# A minibinder against bis(5'-nucleosyl)-tetraphosphatase

The target is a bacterial asymmetrical bis(5'-nucleosyl)-tetraphosphatase, an enzyme that cleaves dinucleoside tetraphosphates. The site combines exposed aromatic loops with strands bearing charged side chains.

Target sequence: MRREKSCGAIVYREGHGQIELLLIKHRFGGHWSFPKGHMESGETEVQTALREVKEETGLSIQLEEGFRECVEYFPKPYIKKQVVYFLGRSLGDEAHRQEEEISELRWVPLADAQRMVTFSNDKNLLKEARKRLFPGPADEAPAQETHRKERGGSFR

Starting binder, 68 residues in three helices: NLMEIYMRIEEIEKEVMEEAKAKGGKESLSEIFQKFKERLKKELGEDLNEQQIDNQIEHFRDELRKLQ

None of these binders has been made or assayed, so all structures and binding effects are predictions.

Initially, binder helix 1 lies along target loop F74–Y78, and helix 2 meets the loop around target F28. Helix 3 crosses the site from target F119 past Y73, K36 and K81. Each design modifies the current lead, beginning with this starting binder.

## The central helix and its flanking loops

The first design combines E13->W, E50->Y and N55->M, and the modelled interface deteriorates sharply. The original residues respectively form a salt bridge with target K76 and rest against target F119 and Y73. The variant cannot be placed reliably, so its contacts offer no explanation.

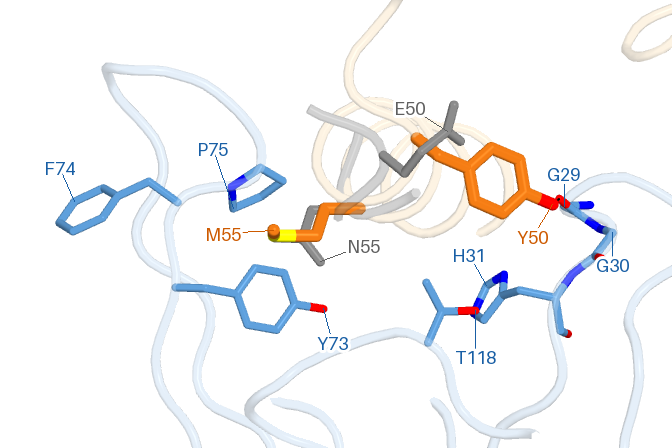
E50->Y and N55->M near target H31, Y73 and P75, with old side chains gray, new ones orange and target residues blue. Dashes in these pictures mark polar contacts in a single prediction; the discussion ignores those that don't recur across predictions.

With S30->E, Q56->A and R61->M, the binder is predicted to bind more weakly. E30 gains a salt bridge to target R27, and M61 touches target H26 and F28. Alanine, however, loses Q56's packing and hydrogen bond to the backbone of target P75, which may outweigh those gains.

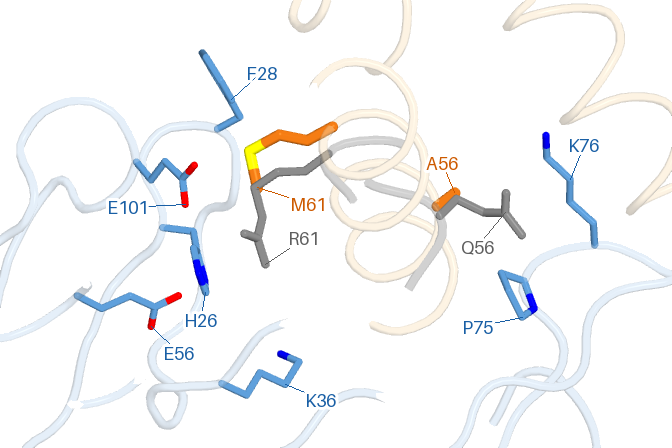
R61->M and Q56->A with target H26, F28 and P75.

Pairing Q34->K with Q56->A is predicted to be harmful. Binder position 34 only grazes target F28 either way, while both position 56 and Y6 lose hold of target P75. The recurrence of Q56->A suggests that the glutamine helps secure this loop.

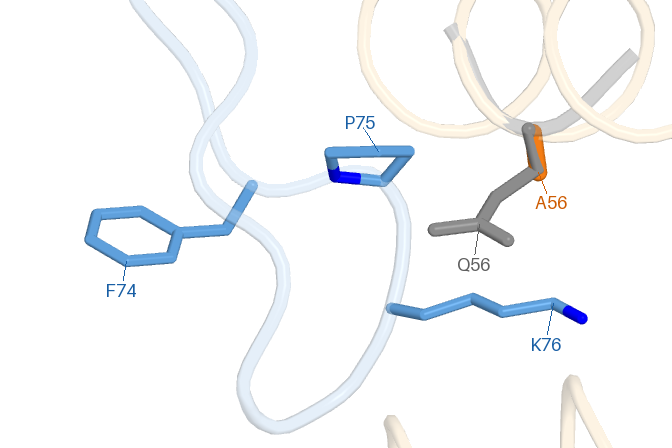
Q56->A beside target F74, P75 and K76.

When Q34->K comes with E58->D, the modelled interface improves, and this design becomes the current lead. K34 now rests against target F28. On helix 3, D58 keeps the salt bridge to target K36, adds another to target K81 and hydrogen-bonds to target Y73. The shorter side chain plausibly positions its carboxylate better between the lysines, though its effect is not isolated.

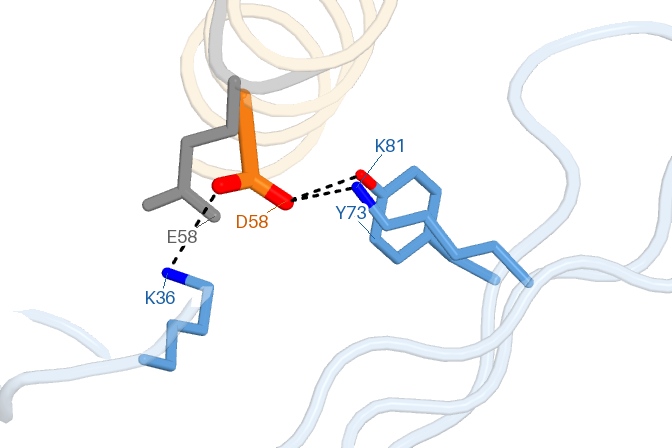
E58->D among target K36, Y73 and K81.

The design carrying E13->W, K34->F and N55->V is predicted to bind more weakly. Neither new aromatic finds a lasting partner, forfeiting contacts with target K76 and F28. V55 touches target Y73 and P75 but lacks the hydrogen bond from its own backbone to that tyrosine. The whole binder also shifts, which makes blame hard to assign.

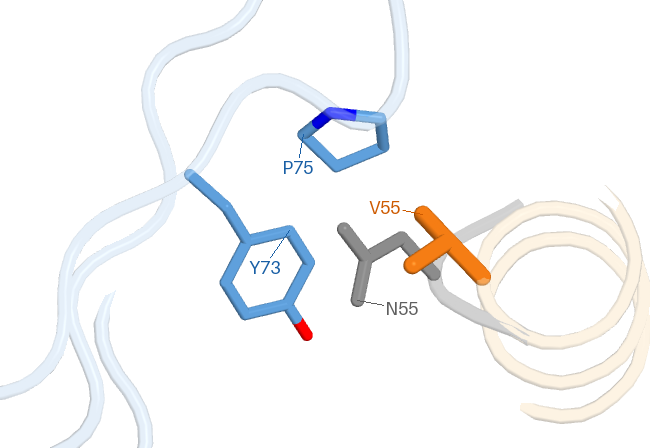
N55->V next to target Y73 and P75.

## Helix 3, from target F119 to H38

Together, H59->F and K66->E are predicted to be helpful, and both enter the current lead. F59 trades a hydrogen bond with target E4 for packing against target I79, while keeping target P75. A phenyl ring should suit that nonpolar patch. E66 replaces a salt bridge to target E4 with a like-charge approach, so I suspect the benefit comes from F59, although the two are not separated.

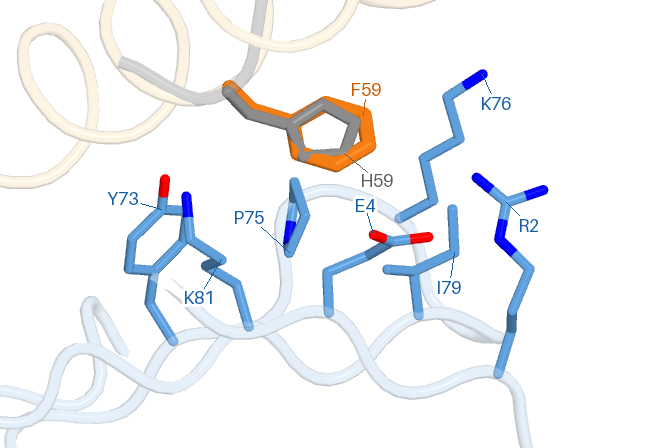
H59->F with target E4, P75 and I79.

After N55->Q and F59->M, the modelled interface deteriorates greatly. Methionine still reaches target P75 and I79, but the backbone at binder position 55 loses its bond to target Y73. Binder D58 also lets go of target Y73 and K81, suggesting that this polar network depends on its neighbours' shapes.

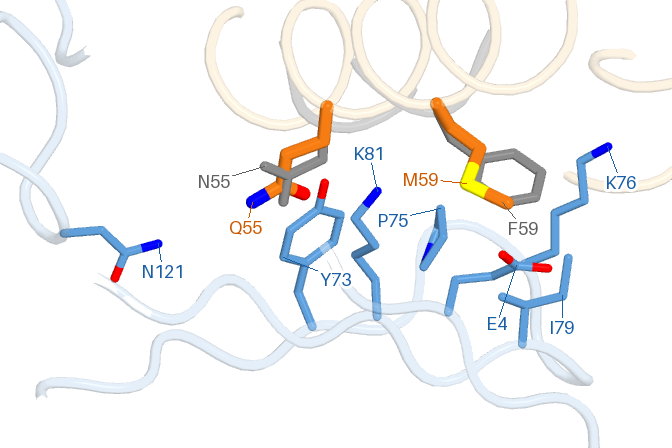
F59->M and N55->Q near target Y73, P75, I79 and K81.

Q56->D with E66->D is predicted to be very harmful. D66 finds a hydrogen bond to target H38, but D56 is shorter than glutamine and has no amide to donate a bond to the backbone of target P75. Binder D58 again disengages from target Y73 and K81, probably adding to the cost.

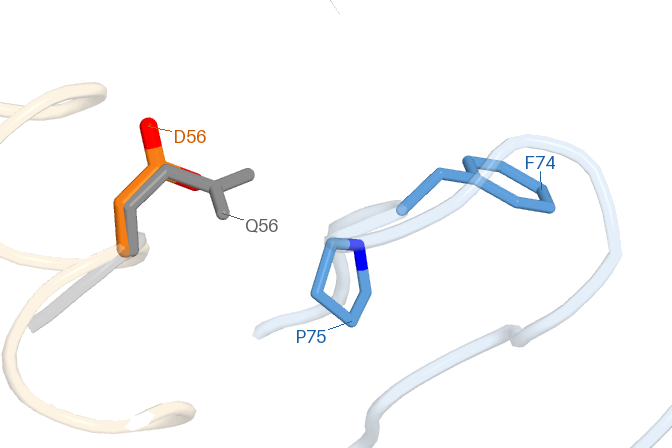
Q56->D beside target F74 and P75.

Substituting Q56->Y and E63->M gives a design predicted to bind far more weakly. M63 gives up only a marginal contact with target K76. Y56 lies against target P75 without the hydrogen bond, and binder D58 suffers the same losses as before. Packing alone seems a poor replacement for the glutamine.

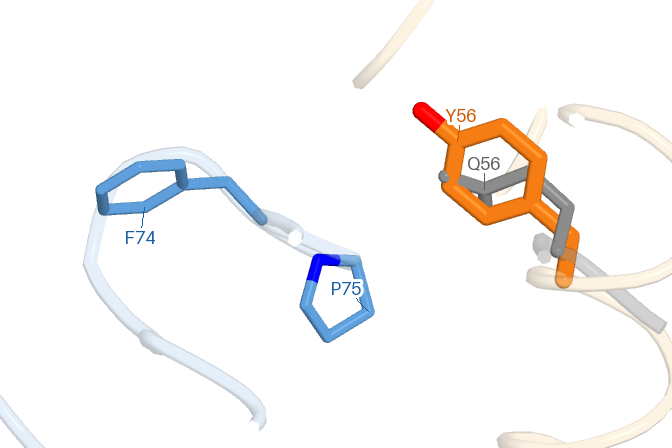
Q56->Y beside target F74 and P75.

With Q52->H and N55->D, the modelled interface deteriorates severely. Binder position 52 has no persistent partner in either form. D55 still touches target Y73 but loses its backbone hydrogen bond, as valine and glutamine did. Asparagine may best support the local geometry, since even this similarly shaped acid does not preserve the bond.

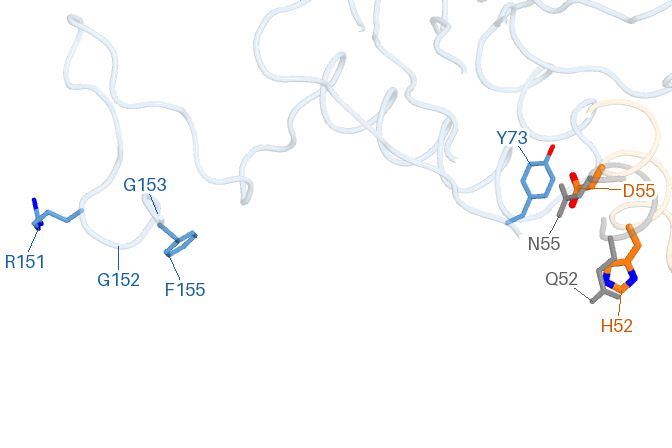
N55->D and Q52->H with target Y73, R151 and F155.

The combination E50->V, E63->Y and E66->N is predicted to be strongly harmful. V50 settles against target F119, N66 exchanges a like-charge approach to target E4 for a hydrogen bond with target H38, and Y63 loses only a faint contact with target K76. These contacts do not explain the result.

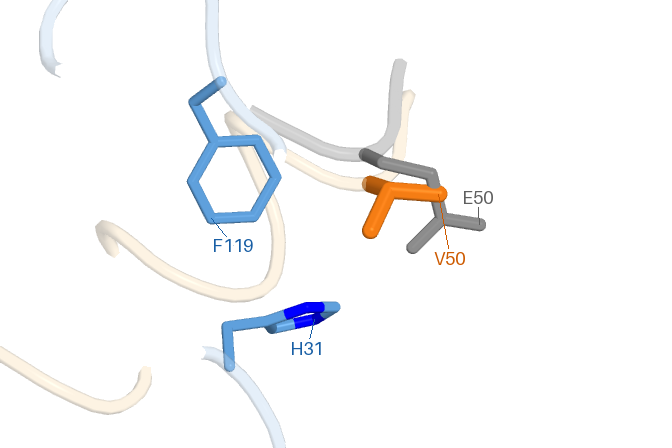
E50->V near target H31 and F119.

## The target's F28 loop and neighbouring charges

A design with F33->M and D58->L is predicted to bind more weakly. M33 preserves helix 2's contact with target F28. L58 touches target H26 but cannot replace the carboxylate's bonds to target K36, K81 and Y73, which is the likelier cause.

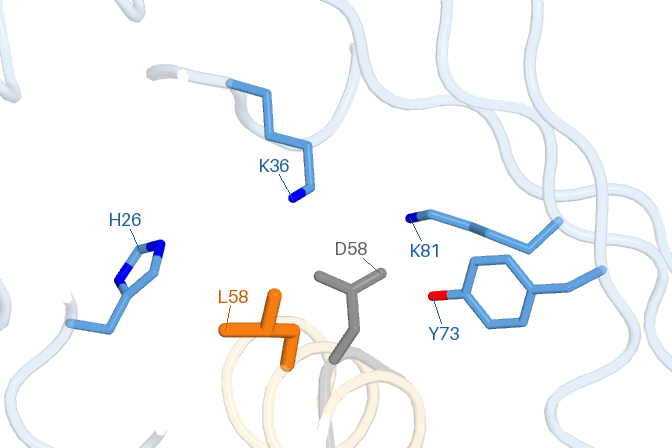
D58->L among target H26, K36, Y73 and K81.

K14->Q, K23->A and F33->L are together predicted to be harmless, with no clear gain, so the current lead stays. The two helix 1 positions do not engage the target before or after. Leucine maintains the contact with target F28, suggesting that an aromatic ring is unnecessary here.

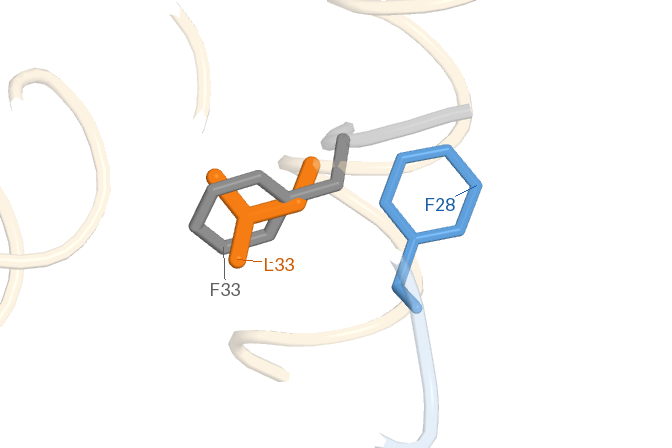
F33->L beside target F28.

Combining F33->L with R65->K leaves the modelled interface essentially unchanged, and the design is set aside. L33 only brushes target F28, though binder K34 now leans on it, perhaps compensating. Near the end of helix 3, K65 keeps arginine's salt bridge to target E101 but loses the one to target E52, which appears dispensable.

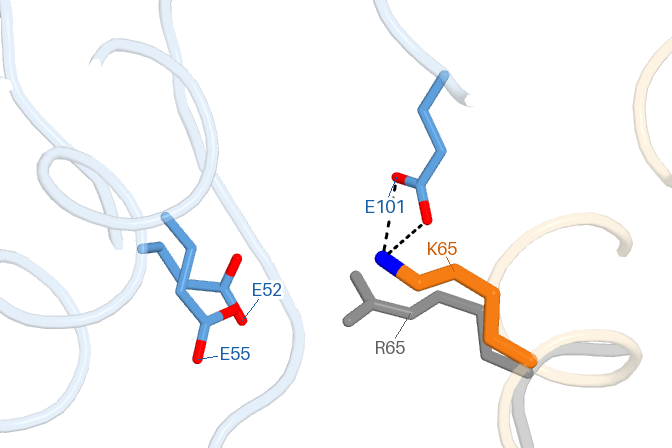
R65->K with target E52, E55 and E101.

With F33->L, K37->R and I57->V, the binder is predicted to bind more tightly, and all three pass into the current lead. R37 moves a hydrogen bond from the backbone of target G29 to that of target F28. L33, V57 and K34 all meet that target ring, which I57 scarcely reached, and binder S30 gains a bond to the backbone of target E100. Earlier designs containing F33->L were neutral, so the benefit probably involves R37, V57 or their combined fit with leucine.

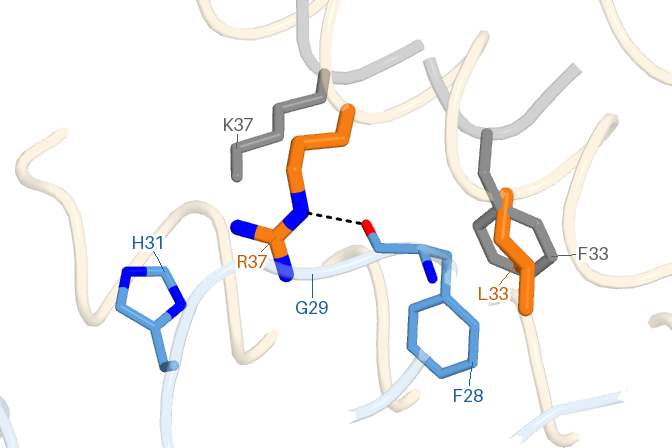
K37->R and F33->L near target F28, G29 and H31.

M3->V with K34->V is predicted to be harmless but no better, and neither is kept. On helix 1, V3 loses methionine's contact with target P77, while V34 still meets target F28. Both positions seem to allow some latitude.

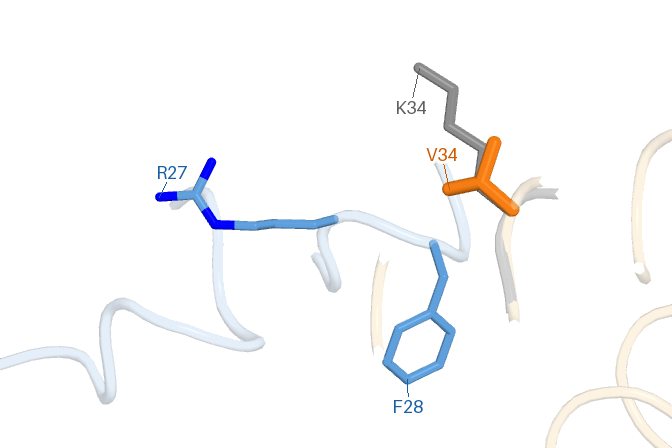
K34->V beside target R27 and F28.

## The whole interface

The best design carries F33->L, Q34->K, K37->R, I57->V, E58->D, H59->F and K66->E. It is predicted to bind far more tightly than the starting binder, and its interface is modelled with confidence.

Final sequence: NLMEIYMRIEEIEKEVMEEAKAKGGKESLSEILKKFRERLKKELGEDLNEQQIDNQVDFFRDELRELQ

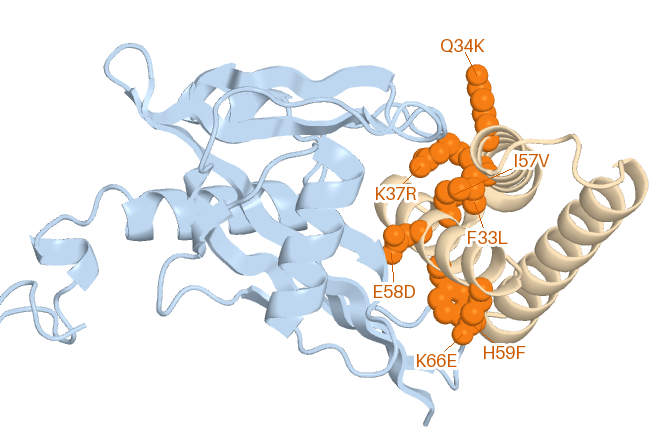
The final complex, with the target pale blue, the binder pale orange and side chains that differ from the start as orange spheres.

The predictions favor a precisely fitted helix 3, although every substitution came with others, so individual roles remain inferences. Binder position 58 suits a short acid reaching target K36, K81 and Y73, and position 59 suits phenylalanine against target P75 and I79. Beside them, N55 and Q56 are best kept, preserving hydrogen bonds to target Y73 and P75.

Around target F28, the predictions favor modest aliphatic side chains at binder positions 33 and 57, with arginine at 37 bonding to the loop backbone. On the other flank, binder Y6, E10 and E13 hold target loop F74–Y78 through aromatic packing, hydrogen bonds and salt bridges.

The changes to avoid are removing the charge at binder position 58, replacing the amides at 55 and 56, and placing bulky aromatics at 13 and 34. In these models, extra contacts at the rim do not make up for lost central hydrogen bonds.